Substitutions in a nanobody against adenosyl-chloride synthase

The target was adenosyl-chloride synthase from Altarchaeum, and the sequence used may represent a single domain of the protein. The modeled site lay in the C-terminal part of that sequence, on a surface made mostly of β-strands and neighboring loops.

The target sequence was: MKSVSIISDLEDFYVVQIFGKIFERCKKHINTFNVRVKNFSIIEACFKIYSLSGLKDVVFVCVVDPGVGTKRKIKIIKTKKNFFIGPDNGIFSLIDENLIEKIIEVSNEQFSPSPTFHGRDIFAVIAGKILNGHKIESFGKEVKEIKRVDLKNKILYIDEFGDIITAINNKKIMAKFGEILKVKIMCKDKKVKIIESKFVRTYADEKEKFVIYKGSSGFLEIAKFKDNAAKILNVKIGDGIKILD

The starting binder was a nanobody of 126 residues: EVQLVESGGGVVQPGGSLRLSCAASGFTFSSLTMYWYRQAAGIERELIASISGGGRTFYVDSVKGRFTISRDNSENTMYLQMNSLRAEDTGLYYCAKWGSYIVTVPEGEEDKYLVWGQGTLVTVSS

Co-folded model of the target and the binder:
């Protein structure tokens, strides 16, 4: 493993403490990355973990952990390319099961963590040991499953421009460029929005309609020319979304 | 200004055929998905087929293989070719489209916010 990445909803002060614990156990030169997730957002964590899972030789320390100190389990996931360490609370839901080689459920008794900061006191320790060549089997028992939440037909992420990233796979769209698609968005107040979105290759100058396009993450995205689509539609991460036939 | 005008309905024997037309005006027809709905007596309108601006079609199972939806964008007209008609196909047939590029409606009432034609009656009777 050549790199470690923290994916968390934590302020940088806490992230530095996580890195400190990692490098107590690994003195080798390791590339470091920090990825911020909105506080408590399991769905945004799912999207960012999935989006980065295509990298190679990375140990991901995933600290979006509203259930810290409770009965929630801690998992280590080995894929062909990477390791993932974090709470078993749904944040790994978008990792393709076919890419998973091994799952370890961590035995907590070998650690003496703060009850509110397992990311520093458990996850970081494990990450440092993995980077130093320890086998993941030494941290607990092998299990067959992780917790998965159903994200199909949901909004996964809204970026700083208000562009909407959906859980609709690019491969499922059969439209021609320029075709108008109807999109249904399920709001929490027992209302739905039906919108027209023009299917485009890239951003097009469309003042009256939304655009829908194949996003670089592998999911369809919805945007509005020089405007904030999510704000106009008053939608948020986790809202239901689908293309109407 | 938006107008949808259905035609081609009538009385036909079981096993017969009819071709319905929907003449459209007042909007850019060629880019939009158009719909056929039907309403039997005492039943709510149900979707039976749709056709996208690019010509992709969808059919409900009860009409698949018997009905063919098509469009002629140069004539702003949508068609429904109905073959092997059955008594249960009797009803009012409507063409429809969405009326606005953003519509917010109560869940389950989506169809009430479509723009409809007047309907054309199809009667399958011996």
């Amino acid at each position: 493993m050549k790199s470690v990445s923290i994916i968390s909803d934590l302020e940088d002060f806490y992230v530095v403490q996580i890195f400190g614990k990692i490098f107590e156990r690994c003195k080798k030169h390791i590339n470091t990355f920090n990825v911020r997730v909105k506080n408590f957002s399991i769905i945004e964590a799912c999207f960012k973990i999935y989006s980065l899972s295509g990298l190679k030789d990375v140990v991901f320390v995933c600290v979006v952990d509203p259930g810290v100190g409770t009965k929630r389990k801690i998992k280590i996931i080995k894929t062909k390319k990477n390791f993932f360490i974090g709470p078993d609370n749904g944040i790994f839901s978008l990792i393709d099961e076919n890419l998973i080689e091994k799952i370890i459920e961590v035995s907590n008794e070998q650690f003496s963590p703060s009850p509110t900061f397992h990311g520093r006191d458990i996850f970081a320790v494990i990450a440092g040991k993995i980077l130093n060549g320890h086998k993941i089997e030494s941290f607990g028992k092998e299990v067959k499953e992780i917790k998965r939440v159903d994200l199909k037909n949901k909004i996964l992420y809204i970026d700083e421009f208000g562009d909407i990233i959906t859980a609709i796979n690019n491969k499922k769209i059969m439209a021609k460029f320029g075709e108008i698609l109807k999109v249904k968005i399920m709001c929490k107040d027992k209302k739905v929005k039906i919108i027209e979105s023009k299917f485009v290759r890239t951003y097009a100058d469309e003042k009256e309609k939304f655009v829908i396009y194949k996003g670089s993450s592998g999911f369809l995205e919805i945007a509005k020319f020089k405007d904030n689509a999510a704000k106009i539609l008053n939608v948020k991460i986790g809202d239901g979304i689908k293309i109407l036939d | 200004e938006v107008q949808l005008v259905e035609s081609g309905g009538g009385v036909v024997q079981p096993g017969g055929s009819l071709r319905l037309s929907c003449a459209a005006s007042g909007f850019t027809f060629s880019s939009l998905t158009m719909y056929w709905y039907r309403q039997a007596a005492g039943i709510e309108r149900e979707l039976i087929a749709s056709i996208s601006g690019g010509g992709r079609t969808f059919y409900v199972d009860s009409v698949k293989g018997r009905f063919t939806i098509s469009r002629d964008n140069s004539e702003n007209t949508m068609y429904l070719q109905m073959n092997s008609l059955r008594a249960e196909d009797t009803g009012l047939y409507y063409c429809a489209k969405w009326g606005s590029y953003i519509v917010t409606v109560p869940e389950g009432e989506e169809d009430k916010y479509l723009v409809w034609g007047q309907g054309t009656l199809v009667t399958v009777s011996s």

All the structures and binding outcomes here were computed, and no measurement stands behind them. Residues are numbered sequentially along each chain, without an antibody numbering scheme. Each variant was made from the running best and compared with it, beginning with the starting nanobody, which could not be placed reliably on the target.

When introduced into the starting binder, Glu110→Trp was predicted to impair binding. The substitution exchanged a flexible, negatively charged side chain in CDR3 for a large aromatic one. Neither version settled into a dependable position on the target, so there were no trustworthy contacts to explain the difference. Glu110 stayed.

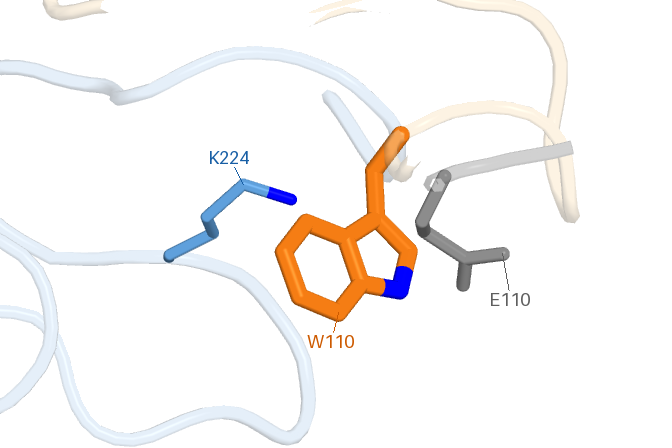
Glu110→Trp is shown near target Lys224, with the old binder laid onto the new pose, the old side chain in gray, the new one in orange and the target residue in blue. These views use one predicted model apiece and draw its polar contacts as dashes; the discussion ignores those that don't recur across predictions.

When Trp98→Phe was modeled, the complex was destabilized. Phenylalanine kept an aromatic ring near the start of CDR3, but a smaller one that lacked the indole nitrogen. The binding geometry was again uncertain before and after, which left the cause open, and the starting design remained the running best.

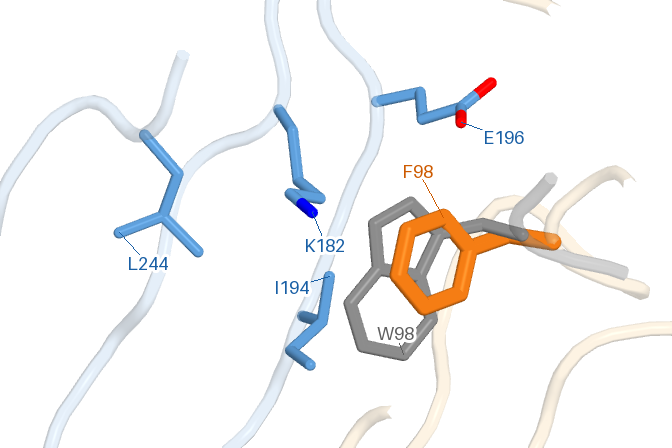
Trp98→Phe is shown with target Lys182, Ile194, Glu196 and Leu244.

Adding Leu32→Tyr to the binder was expected to make binding much tighter. With leucine at this CDR1 position the complex had been poorly defined. With tyrosine it took on a clear arrangement, in which the new residue lay against target Ile180 and Glu196 and formed a hydrogen bond to Glu196. Tyrosine probably suited this mixed patch because its ring could cover nonpolar surface while its hydroxyl reached a carboxylate, a combination leucine cannot offer. The Tyr32 variant became the running best.

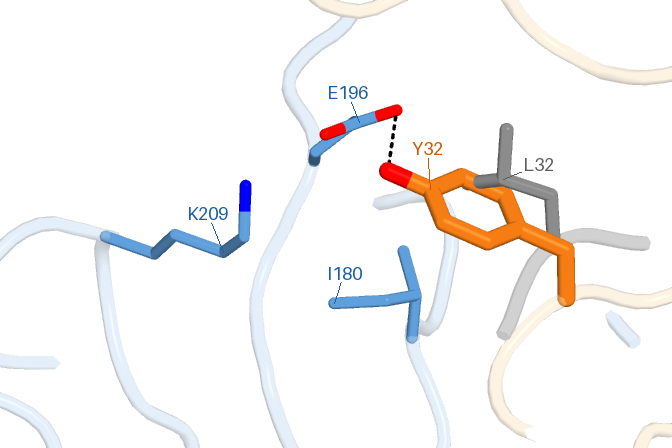
Leu32→Tyr is shown with target Ile180, Glu196 and Lys209.

The Arg56→Trp variant looked, in the prediction, like a much worse binder than the running best. Arg56, in CDR2, had formed a salt bridge with target Glu179, made a hydrogen bond to the backbone of target Met174, and rested against Met174 and Ala175. With tryptophan there, the nanobody no longer had a reliable placement. An indole offers plenty of surface, but it lacks the positive charge and flexible reach that apparently let arginine serve both an acid and a loop backbone. Arg56 was kept.

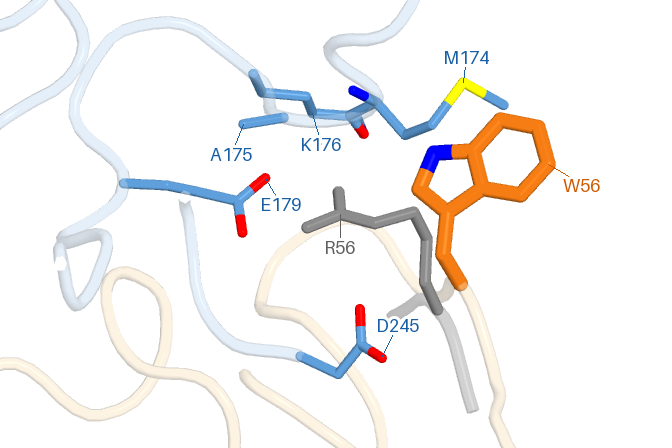
Arg56→Trp is shown with target Met174, Ala175, Lys176, Glu179 and Asp245.

Introducing Gly99→Asp severely impaired predicted binding. Gly99 of CDR3 had only grazed target Glu196, and the aspartate variant gave no well-defined complex. The likely trouble was a new carboxylate placed close to that glutamate, although the loop may also have needed the small size or backbone freedom of glycine. This variant alone could not separate those explanations, and it was set aside.

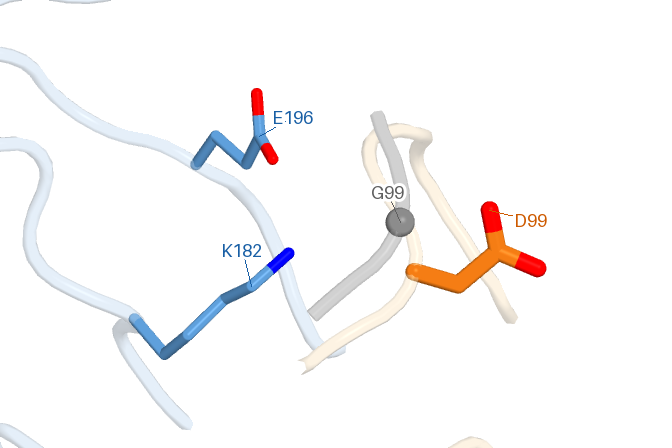
Gly99→Asp is shown with target Lys182 and Glu196.

When Trp98→Gln was modeled, the complex was strongly destabilized. In the running best, Trp98 lay against target Lys182 and Ile194, whereas the glutamine variant could not be positioned with any certainty. A broad indole is well suited to covering an isoleucine and the aliphatic stem of a lysine. Since phenylalanine had also lost ground, albeit in the starting background, the position seemed to favor a large ring surface over aromatic character alone. Trp98 stayed.

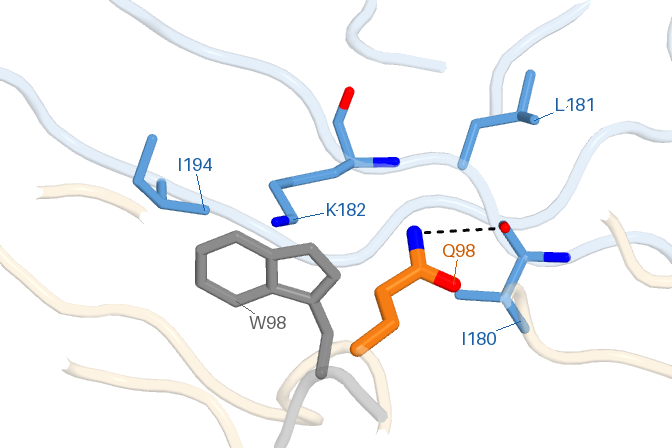
Trp98→Gln is shown with target Ile180, Leu181, Lys182 and Ile194.

Adding Ser31→Tyr was expected to make binding much weaker. Ser31 of CDR1 had sat close against a target strand, with a hydrogen bond to the backbone of Gly178 and a main-chain hydrogen bond with Ile180. After the substitution the binding geometry became uncertain. Such a close approach of the backbones probably suited a short polar side chain and left little room for a phenol ring, even though tyrosine had helped at the very next position. The serine was retained.

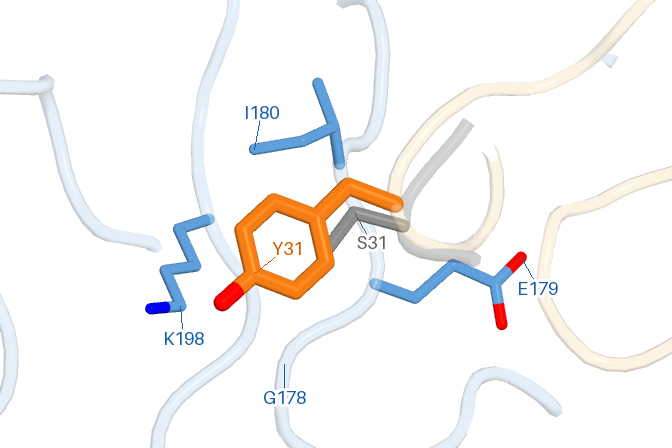
Ser31→Tyr is shown with target Gly178, Glu179, Ile180 and Lys198.

The modeled Val105→Phe variant looked like a far worse binder than the running best. Val105 of CDR3 had made a main-chain hydrogen bond with target Val192. Phenylalanine preserved that bond and added packing against target Val192 and Ile194, so locally it appeared attractive. Elsewhere in the loop, however, binder Ile102 lost its contact with target Lys193, binder Glu107 lost its main-chain hydrogen bond with target Lys190, and binder Glu110 came away from target Val192. Accommodating the ring apparently cost the loop more than the extra packing returned, and the substitution was dropped.

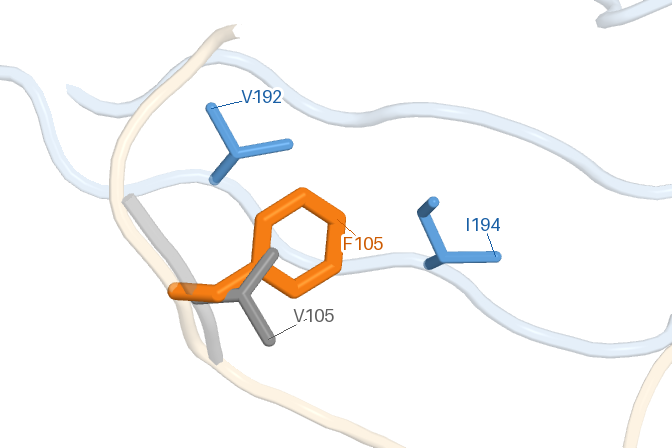
Val105→Phe is shown with target Val192 and Ile194.

When introduced into CDR2, Gly53→Pro greatly impaired computed binding. Glycine had made only marginal contact with target Glu179, and proline packed against it more fully. At the same time, the backbone of binder Gly54 lost its hydrogen bond to Glu179, and binder Arg56 lost its packing against target Ala175. Proline restricts the backbone sharply, so it plausibly distorted the turn that presented those neighbors to the target. Gly53 stayed.

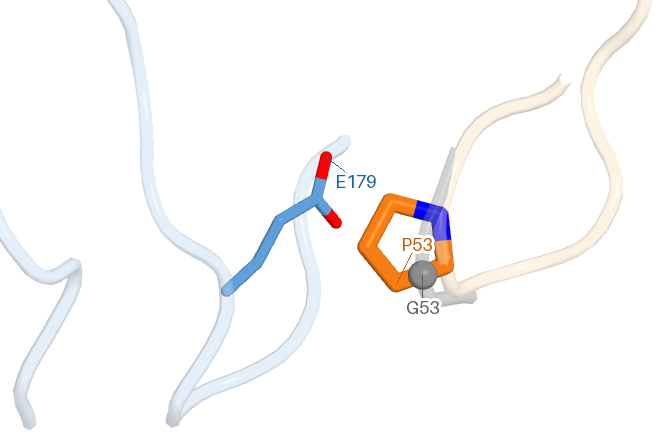
Gly53→Pro is shown with target Glu179.

When Val105→Thr was modeled, the complex was greatly destabilized. Where valine had paired its main chain with target Val192, the threonine variant had no dependable placement at all. The two side chains are nearly the same shape, and a backbone hydrogen bond does not itself explain a preference between them. Taken with the phenylalanine result, this suggested a need for a side chain that was both compact and nonpolar. Val105 was kept.

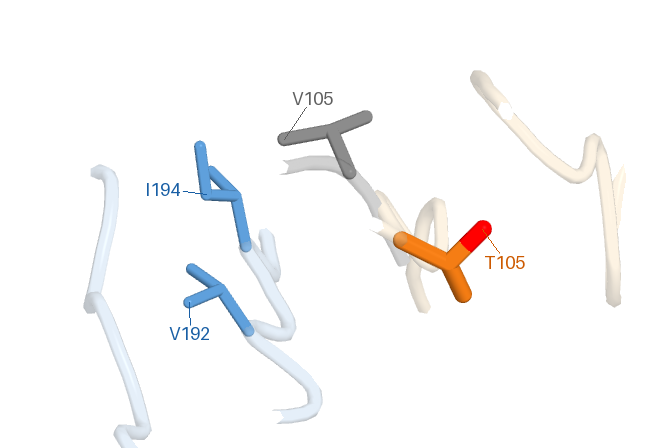
Val105→Thr is shown with target Val192 and Ile194.

Adding Ser100→Gly to the binder was expected to make binding tighter. Ser100 of CDR3 had formed a hydrogen bond to target Glu196, which glycine merely brushed. Its neighbors gained, though: binder Trp98 now packed against Glu196, and binder Tyr101 formed a main-chain hydrogen bond with Glu196 as well as a hydrogen bond to the backbone of target Glu208. Removing the side chain probably let the loop settle more closely along the target strand, outweighing the bond given up. Gly100 was carried forward with Tyr32 in the new running best.

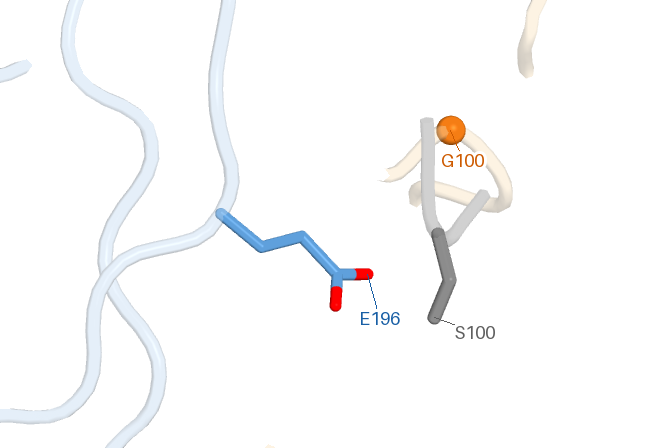
Ser100→Gly is shown with target Glu196.

The Tyr32→Leu variant looked like a much worse binder than the running best in the prediction. This reversal removed the tyrosine's packing against target Ile180 and Glu196 and its hydrogen bond to Glu196, and the complex became poorly defined once more. Gly100 evidently could not stand in for the CDR1 contact, which supported reading Tyr32 as an anchor. The tyrosine was retained.

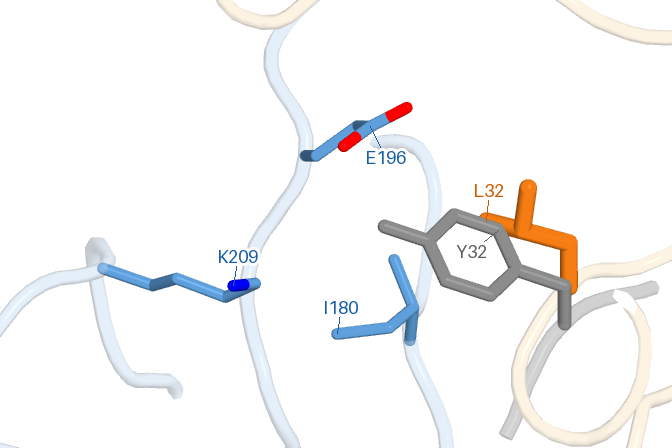
Tyr32→Leu is shown with target Ile180, Glu196 and Lys209.

Introducing Arg56→Pro was predicted to impair binding severely. In this running best, Arg56 formed salt bridges with target Asp245 as well as Glu179, while keeping its contacts with target Met174 and Ala175. The proline variant could not be placed reliably. Proline may have strained CDR2, but tryptophan had also fared very badly here, so the simplest shared explanation was the loss of a long, positive side chain beside the target's acids. Arg56 stayed.

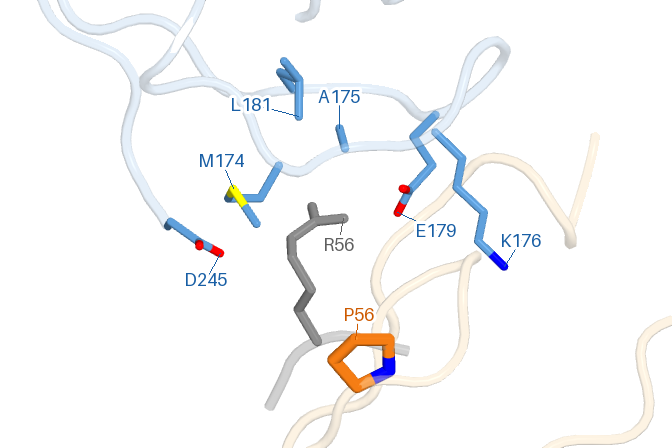
Arg56→Pro is shown with target Met174, Ala175, Lys176, Glu179, Leu181 and Asp245.

When Thr104→Lys was modeled, the complex was strongly destabilized. Thr104 of CDR3 had rested against target Lys191, whereas lysine only skimmed target Val192. Binder Val105 gained contact with target Ile194, but binder Ile102 parted from target Lys193, binder Glu107 lost its main-chain bond with target Lys190, and binder Arg56 lost its salt bridge with target Asp245. Repulsion from this lysine-rich stretch of the target was a reasonable inference, with the disturbance reaching as far as CDR2. The running best was unchanged.

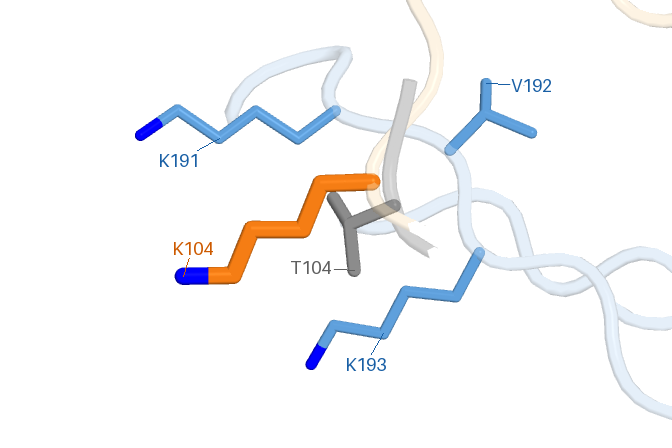
Thr104→Lys is shown with target Lys191, Val192 and Lys193.

Adding Leu114→Asn was expected to make binding tighter. Neither residue made steady contact with the target from this position late in CDR3, and the only change noted at the interface was that binder Trp98 stopped packing against target Glu196. The contacts therefore did not explain the gain. A small polar residue might have favored the bound shape of the loop, but that remained conjecture. Asn114 joined Tyr32 and Gly100 in the running best.

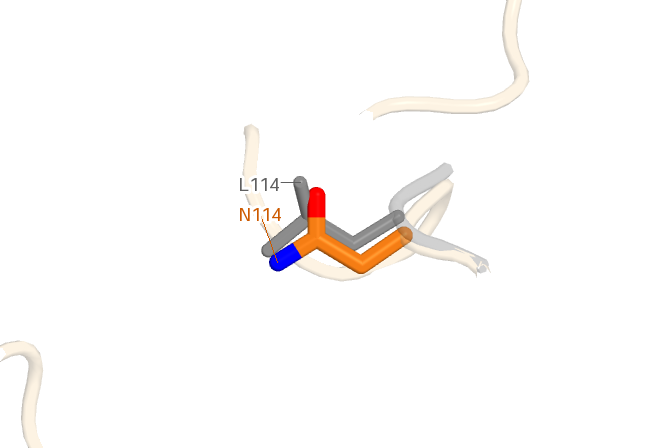
Leu114→Asn is shown with no target residue close enough to be drawn.

The modeled Thr104→Glu variant looked like neither a better nor a worse binder than the running best. Glutamate lay against target Lys191 much as threonine had, with no salt bridge evident. Tolerance of this longer side chain suggested that lysine's problem had been its charge more than its length, yet the opposite charge brought no clear benefit. Thr104 was kept.

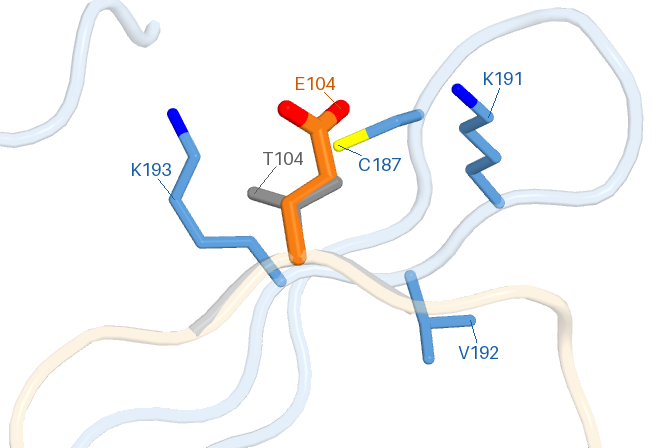
Thr104→Glu is shown with target Cys187, Lys191, Val192 and Lys193.

The best design overall was Leu32→Tyr + Ser100→Gly + Leu114→Asn. It had a well-defined modeled interface and was predicted to bind far better than the starting nanobody.

Its sequence was: EVQLVESGGGVVQPGGSLRLSCAASGFTFSSYTMYWYRQAAGIERELIASISGGGRTFYVDSVKGRFTISRDNSENTMYLQMNSLRAEDTGLYYCAKWGGYIVTVPEGEEDKYNVWGQGTLVTVSS

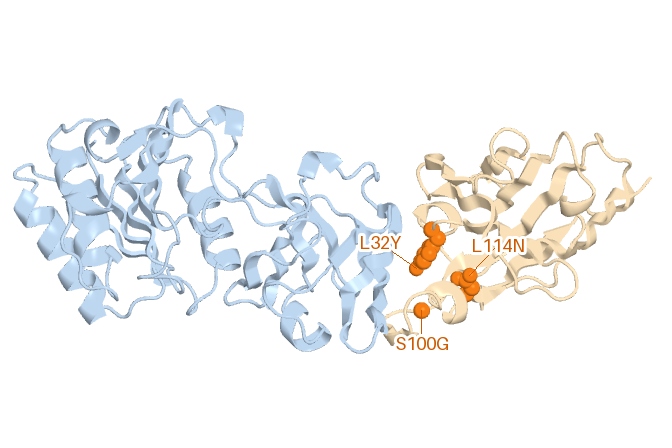
The whole final complex is shown with the target in pale blue, the binder in pale orange and the side chains that differ from the start as orange spheres.

What the predictions favored against this target was, first, a CDR3 that ran along the target's strand, with binder Tyr101, Val103, Val105 and Glu107 pairing backbone to backbone with target Glu196, Ile194, Val192 and Lys190, respectively. Side chains filled in around that pairing. Binder Trp98 covered target Lys182 and Ile194, binder Tyr101 and Ile102 met target Phe210, and binder Glu110 formed a salt bridge with target Lys184. The loop did best with a large aromatic at 98, glycines at 99 and 100, threonine or glutamate at 104, a compact nonpolar residue at 105 and, away from the interface, asparagine at 114.

In the other loops, the predictions favored a small hydrogen-bonding residue at 31, tyrosine at 32 against target Ile180 and Glu196, glycine at 53, and arginine at 56 reaching target Glu179 and Asp245. They disfavored bulky rings at 31 and 105, a polar replacement at 98 or 105, proline at 53 or 56, and charges that matched the nearby target residues, negative at 99 and positive at 104. They also weighed against added local packing when it came at the cost of neighboring backbone hydrogen bonds.